Q: A proline sits in a loop beside a helical patch of bacterial phosphoheptose isomerase, and a nanobody is modelled against it.

The target sequence: MPISTQEQAERYARDLFQRSLALKARMLEGAYMAQLASMGQVIANALAAGNKLLLCGNGGSAADAQHLAAELLVRLRSHINRPGLPAMSLAMDASAMTACGNDYSYAAYYGRMVQALGVAGDVLLGITTSGRSPNVLHALEQGRKQGLITMGLLGGDGGPALALCDHALVVPDKETGRVQEMHITAGHVLMELTEEFLLTQGYIEAEG

The starting nanobody: EVQLVESGGGLVQAGGSLRLSCVASGITLSNRYTAWYRQPPGNERDWVATILLDRISYADSVKGRFTVSRDNAKNTLYLQMNSLEPEDTATYYCWDLKELIWGQGTLVTVSS

Folding the sequences together gives this model.
Amino acid sequence: MPISTQEQAERYARDLFQRSLALKARMLEGAYMAQLASMGQVIANALAAGNKLLLCGNGGSAADAQHLAAELLVRLRSHINRPGLPAMSLAMDASAMTACGNDYSYAAYYGRMVQALGVAGDVLLGITTSGRSPNVLHALEQGRKQGLITMGLLGGDGGPALALCDHALVVPDKETGRVQEMHITAGHVLMELTEEFLLTQGYIEAEG
Amino acid sequence: EVQLVESGGGLVQAGGSLRLSCVASGITLSNRYTAWYRQPPGNERDWVATILLDRISYADSVKGRFTVSRDNAKNTLYLQMNSLEPEDTATYYCWDLKELIWGQGTLVTVSS
Repeated sequence: MPISTQEQAERYARDLFQRSLALKARMLEGAYMAQLASMGQVIANALAAGNKLLLCGNGGSAADAQHLAAELLVRLRSHINRPGLPAMSLAMDASAMTACGNDYSYAAYYGRMVQALGVAGDVLLGITTSGRSPNVLHALEQGRKQGLITMGLLGGDGGPALALCDHALVVPDKETGRVQEMHITAGHVLMELTEEFLLTQGYIEAEG
Repeated sequence: EVQLVESGGGLVQAGGSLRLSCVASGITLSNRYTAWYRQPPGNERDWVATILLDRISYADSVKGRFTVSRDNAKNTLYLQMNSLEPEDTATYYCWDLKELIWGQGTLVTVSS
């Protein structure tokens, strides 16, 4: 539907906000909060054991991976001062990405990063709104082969990625924008839960 | 040599059932990520169902109608398709993630 008036644009914007709100409300029902709590505990336990969090995705989901890694590496909540926690977005080395794409394929890139950088007990979080991204599938498969704990932030029906995940949150929507809004929301929840679990366990201390 | 060979396709009326088989050689299916995909005429391949150990998942379009199973003794993956609809018409493929190998496909045609 073409937008040709200010009023039409405002209704369009309102509709998008309403769909996002409705999706959040829907996710308060069922098992989504329990899954987030479980995933946060698993990530915290891995970090406390000396392991790290690896994250990957494409486009906006790569931005989410980078965003969430920074929340652990540097700081999440402004009233909590703590040491950096080990996390890494796998899409950070442009030379490695171009070399892998040129010499093998882009689909192979994240799997190769997991092979080279992953250690048994690490957590791999694959972020894919469709659950169908080939490079995320290869990463999850490699993670499983190598003894990493595999996690997914997925959407729709979870796609082929779902069976590769030890833990997954499947946003019940197919529209990429709406799913990504829930993914970053869930991602922040996961980072806050991770931080809270580590504080409660005494693995980190909040210094002012 | 790794091979996946699908069979069991054919013509069926809407509401009917078919069972597809995928026999593997050169690999042992019991611990592998294997999946069913389908390619409707003139369209891209779409994911249908996955099995990995005890983990089974389905595309929304087939949930409740299709069931995946595996017979480890026969090294065979099955797709039981019930309540078939004309939209299920496609060439069905078996796929192995580790080897990145497809079968040759088996055609399913659902008439209205």

How do they meet?

A: Structures and binding outcomes here are all computed, not measured. Numbering runs sequentially along each chain, with no antibody scheme. The proline is target Pro160, flanked by the binder's Tyr33 and framework Trp47. CDR2 lies near target Arg144 and Ala163 to Asp166, while CDR3 faces target His138 and Glu141.

Q: The first mutant changes binder leucine 52 to valine and lysine 98 to arginine. Leu52 rests on target Arg144 and Leu164; Lys98 grazes Glu141. What happens?

A: It is a far poorer predicted binder, with no reliable pose. Valine may be too short for that surface, though the two changes cannot be separated.

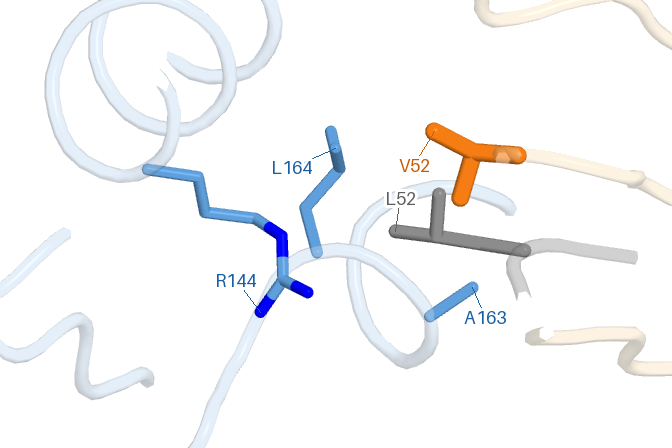
Leucine 52 to valine near Arg144 and Leu164, with the old side chain gray, the new one orange and target residues blue. Only one of the repeated predictions is pictured each time, with dashes for its possible hydrogen bonds; the text goes by what most predictions agree on, which may be fewer bonds.

Q: What about leucine 52 to isoleucine, at the same contact, with threonine 34 to leucine, which has no steady target partner?

A: This too is a much poorer predicted binder, and its placement is uncertain. Isoleucine branches nearer the backbone and may fit differently, or Leu34 may disturb the nanobody itself.

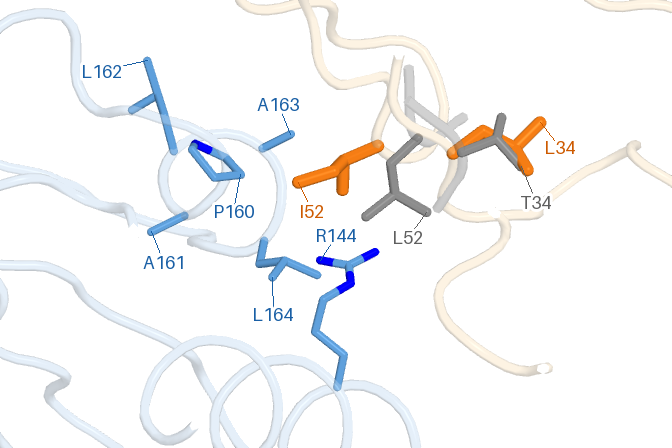
Leucine 52 to isoleucine and threonine 34 to leucine, overlaid on the earlier pose near Arg144 and Leu164.

Q: Take leucine 53 to valine and arginine 55 to threonine. Leu53 skims target Arg144. Arg55 forms a salt bridge with Asp166 and hydrogen-bonds to the backbone of Ala163 and Cys165.

A: The result is a far poorer predicted binder that docks unconvincingly. Threonine lacks the reach and charge that those bonds probably need.

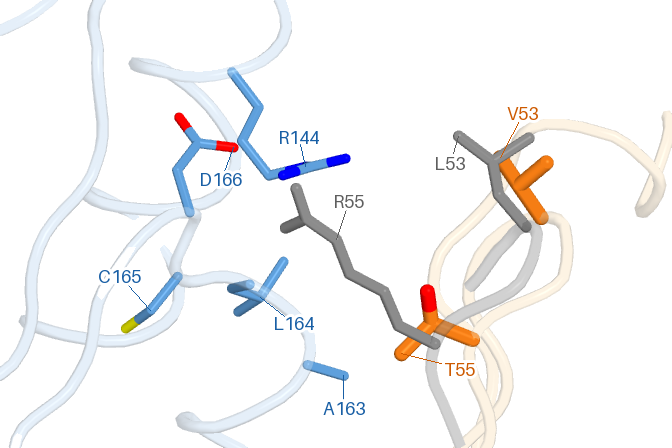
Arginine 55 to threonine and leucine 53 to valine beside Ala163, Cys165 and Asp166.

Q: And tyrosine 58 to phenylalanine with leucine 97 to glycine? Tyr58 brushes target Asp157; Leu97 lies against Glu141 and Leu164.

A: They give a much poorer predicted binder, without a dependable pose. Glycine has no side chain and probably leaves a gap over Leu164.

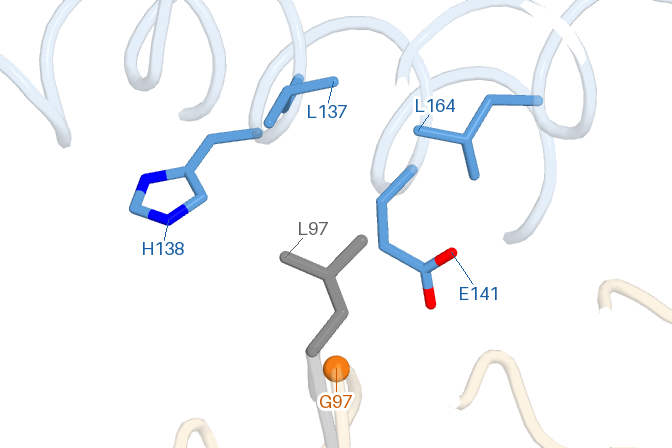
Leucine 97 to glycine, overlaid on the earlier pose near Glu141 and Leu164.

Q: Suppose arginine 55 goes to glycine and leucine 100 to threonine. Arg55 holds the target's Asp166 loop, and Leu100 leans on His138.

A: That mutant is a far poorer predicted binder and finds no clear position. Losing arginine's bonds is again a plausible cause, though Thr100 may contribute.

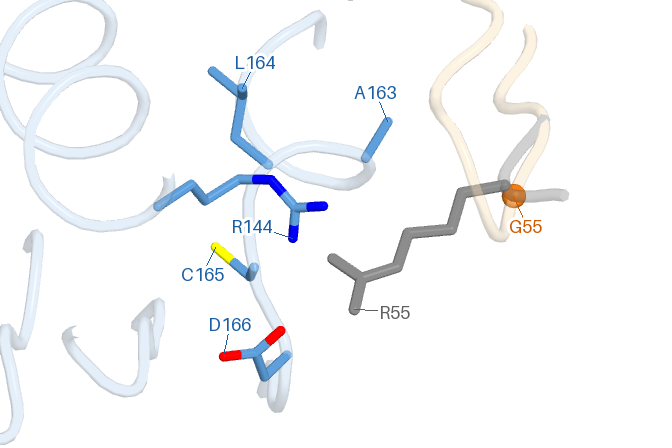
Arginine 55 to glycine, overlaid on the earlier pose near Ala163, Cys165 and Asp166.

Q: How about serine 57 to alanine and leucine 100 to glutamate? Ser57 lightly touches target Gly159, Leu162 and Ala163; Leu100 meets His138.

A: This is a far better predicted binder and becomes the working design, with both changes. Glu100 still lies against His138 and adds a hydrogen bond, while Ala57 only grazes Leu162. A carboxylate likely suits the polar histidine ring, but Ala57 may share the credit.

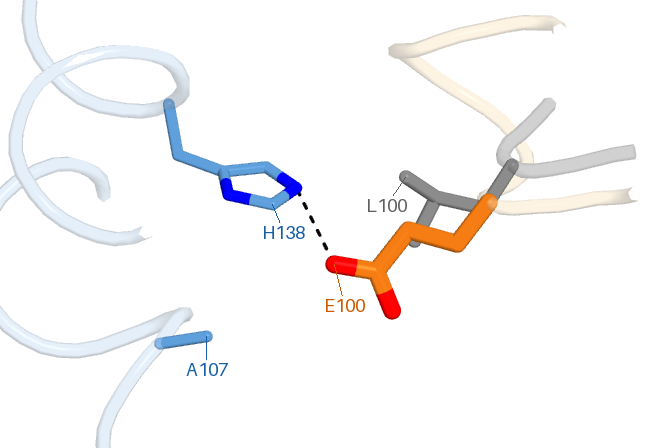
Leucine 100 to glutamate near Ala107 and His138.

Q: Next come tyrosine 33 to phenylalanine and leucine 97 to tyrosine. Tyr33 hydrogen-bonds to the target's Pro160 backbone and covers Pro160 and Leu164. Leu97 now nestles among Leu137, His138, Glu141 and Leu164.

A: Against the working design, it is a much poorer predicted binder, with no trustworthy pose. Phenylalanine lacks the bonding hydroxyl, and Tyr97 may crowd its niche.

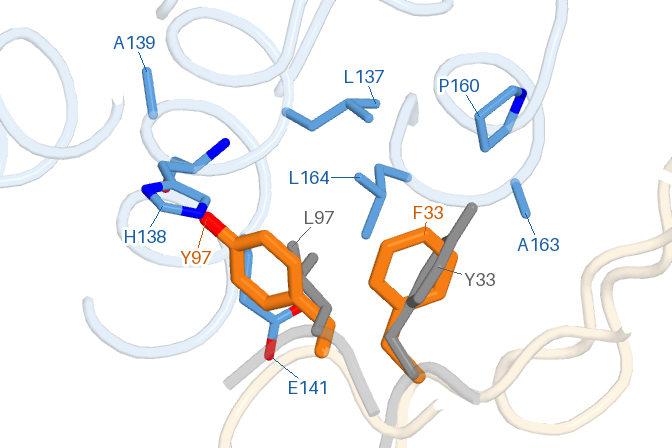
Leucine 97 to tyrosine and tyrosine 33 to phenylalanine near His138, Pro160 and Leu164.

Q: What if tyrosine 33 to phenylalanine, at Pro160, comes with leucine 52 to glycine? Leu52 now rests only on target Arg144.

A: The pair makes a poorer predicted binder. Phe33 sits on Pro160, Ala163 and Leu164 without the hydrogen bond, and Gly52 has no steady contact. Binder Tyr37 and Arg45 reach target Arg132, while Arg55 loses its bond to Ala163 and Asp60 lets go of Asp157. The nanobody seems to shift without those anchors.

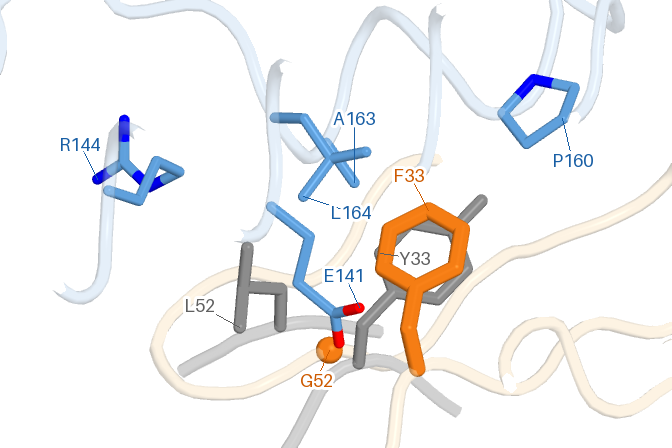
Tyrosine 33 to phenylalanine and leucine 52 to glycine near Arg144, Pro160 and Leu164.

Q: Consider leucine 52 to glutamine and tryptophan 95 to tyrosine. Leu52 contacts target Arg144, and Trp95 just reaches Leu137.

A: A far poorer predicted binder results, with its pose unresolved. A polar amide may replace leucine's packing badly, or the smaller Tyr95 may unsettle CDR3.

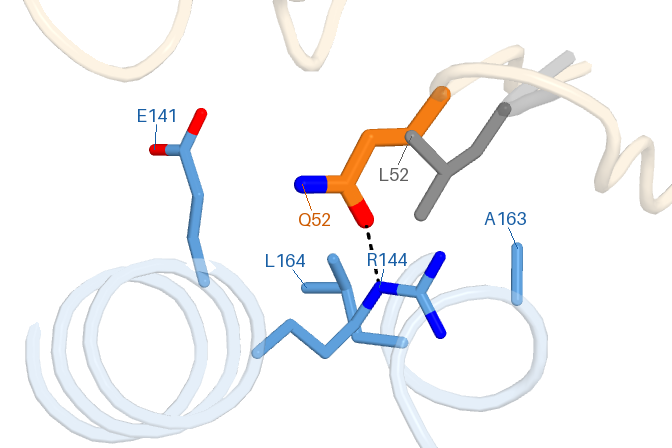
Leucine 52 to glutamine near Arg144 and Leu164.

Q: And tyrosine 33 to histidine with threonine 50 to isoleucine? Tyr33 bonds to target Pro160; Thr50 now only skims Pro160 and Ala163.

A: It is a much poorer predicted binder, lacking a credible pose. Histidine may be too short to bond as tyrosine does, and Ile50 adds bulk nearby.

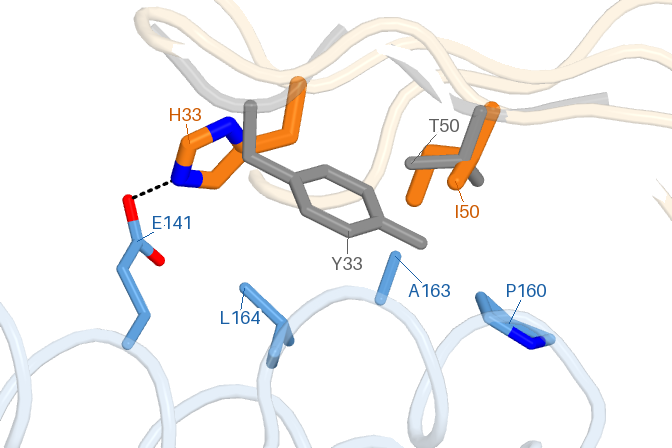
Tyrosine 33 to histidine and threonine 50 to isoleucine near Pro160, Ala163 and Leu164.

Q: What of threonine 50 to valine, at that light contact, with leucine 97 to asparagine, between target Leu137 and Leu164?

A: Again the mutant is a far poorer predicted binder with no settled placement. Valine keeps threonine's shape, so suspicion falls more on polar asparagine between leucines.

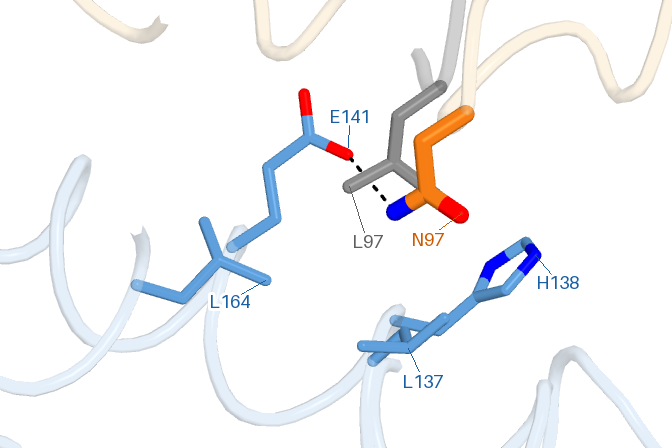
Leucine 97 to asparagine among Leu137, His138, Glu141 and Leu164.

Q: Take leucine 53 to proline and alanine 57 to threonine. They graze target Arg144 and Leu162, respectively.

A: This one is a poorer predicted binder. Pro53 has no steady contact, Thr57 presses on Leu162 and Ala163, and binder Asp54 gains a salt bridge with Arg144. However, Leu52 leaves Arg144 and Leu97 leaves Leu164. CDR2 may be reshaped at the expense of more useful packing.

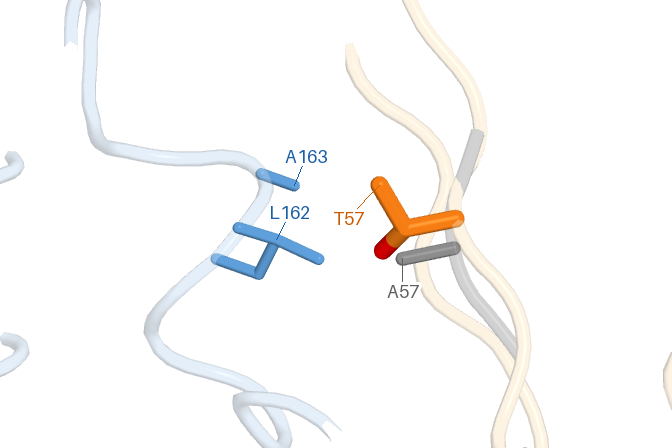
Alanine 57 to threonine beside Leu162 and Ala163.

Q: How does leucine 52 to isoleucine fare with alanine 59 to serine? Leu52 lies on target Arg144; Ala59 brushes Asp157.

A: It is a poorer predicted binder. Ile52 contacts Ala163 instead of Arg144, Ser59 still brushes Asp157, and Leu97 again loses Leu164. Side-chain shape probably matters at 52, beyond being nonpolar.

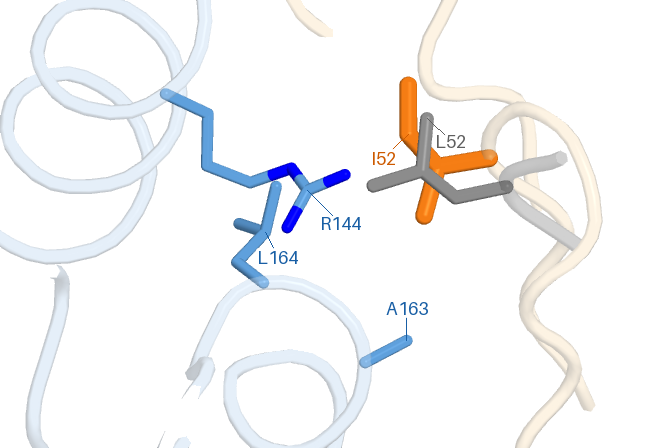
Leucine 52 to isoleucine near Arg144, Ala163 and Leu164.

Q: And alanine 59 to lysine, beside target Asp157, with leucine 97 to tryptophan, in the niche by Leu137 and Leu164?

A: Together they yield a far poorer predicted binder that has no reliable pose. Tryptophan may be too large, whatever lysine's charge might offer Asp157.

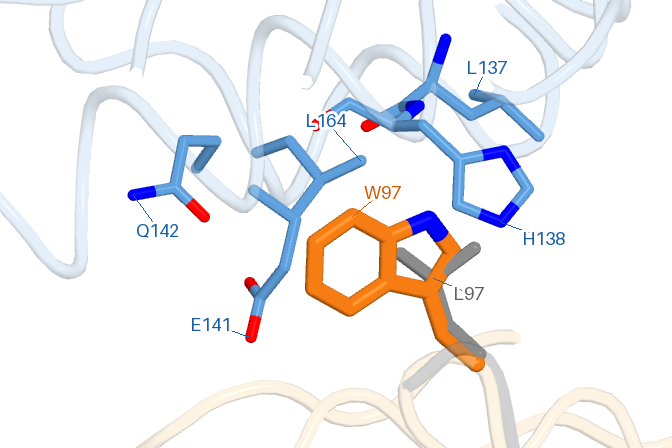
Leucine 97 to tryptophan, overlaid on the earlier pose near Leu137, His138 and Leu164.

Q: What about threonine 50 to serine and arginine 55 to isoleucine? Thr50 skims target Pro160 and Ala163; Arg55 bonds to Ala163, Cys165 and Asp166.

A: The mutant is a much poorer predicted binder, and its docking is uncertain. Isoleucine's side chain can make none of those bonds, the likelier explanation.

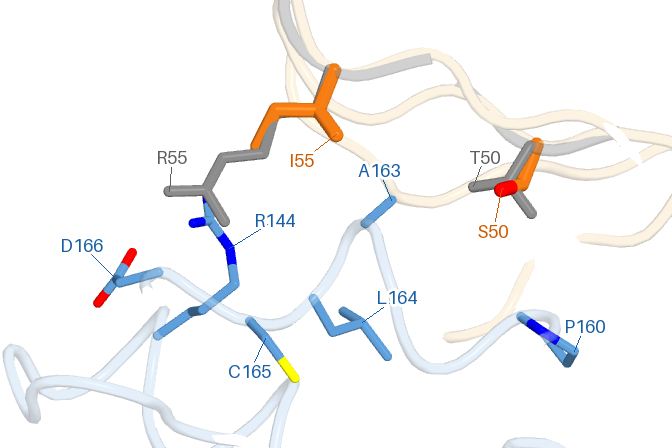
Arginine 55 to isoleucine and threonine 50 to serine, overlaid on the earlier pose near Pro160, Ala163 and Asp166.

Q: Consider lysine 98 to arginine and glutamate 99 to aspartate. Lys98 sits near the like-charged target Lys145; Glu99 has no steady partner.

A: This is a better predicted binder, and both changes enter the working design. Arg98 forms a salt bridge with Glu141, though it remains near Lys145, and Asp99 has no lasting contact. Arginine's broad charged tip may reach Glu141 more easily. If so, Val52 is the likelier problem in the first mutant, which also carries Arg98.

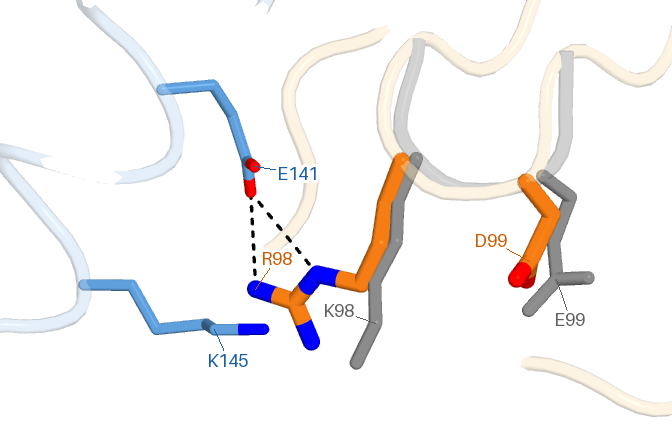
Lysine 98 to arginine and glutamate 99 to aspartate near Glu141 and Lys145.

Q: Which design is best overall?

A: The one carrying Ala57, Arg98, Asp99 and Glu100. It is a far better predicted binder than the start, with moderate confidence in its interface.

Its sequence: EVQLVESGGGLVQAGGSLRLSCVASGITLSNRYTAWYRQPPGNERDWVATILLDRIAYADSVKGRFTVSRDNAKNTLYLQMNSLEPEDTATYYCWDLRDEIWGQGTLVTVSS

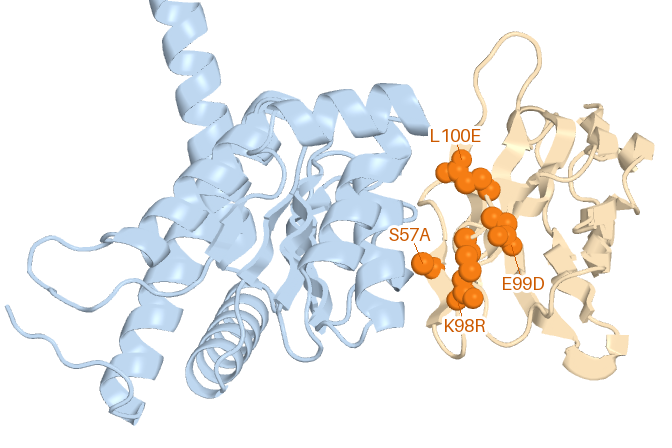
The final complex, with the target pale blue, the binder pale orange and the changed side chains as orange spheres.

Q: What does this target want from a binder?

A: The predictions favor tyrosine at binder position 33, bonding to the target's Pro160 backbone, and arginine at 55, engaging Ala163, Cys165 and Asp166. They favor leucine at 52 against Arg144, and at 97 between Leu137 and Leu164. Framework Trp47 and Asp60, never varied, meet the target's Asp157 to Pro160 loop. Along the helix, they favor glutamate at 100 for His138 and arginine at 98 for Glu141.

Every change comes paired, so these individual preferences are inferences. The predictions argue against losing the hydroxyl at 33, putting short uncharged residues at 55, shortening, rebranching or adding polarity to Leu52, and placing glycine, asparagine or a large aromatic at 97.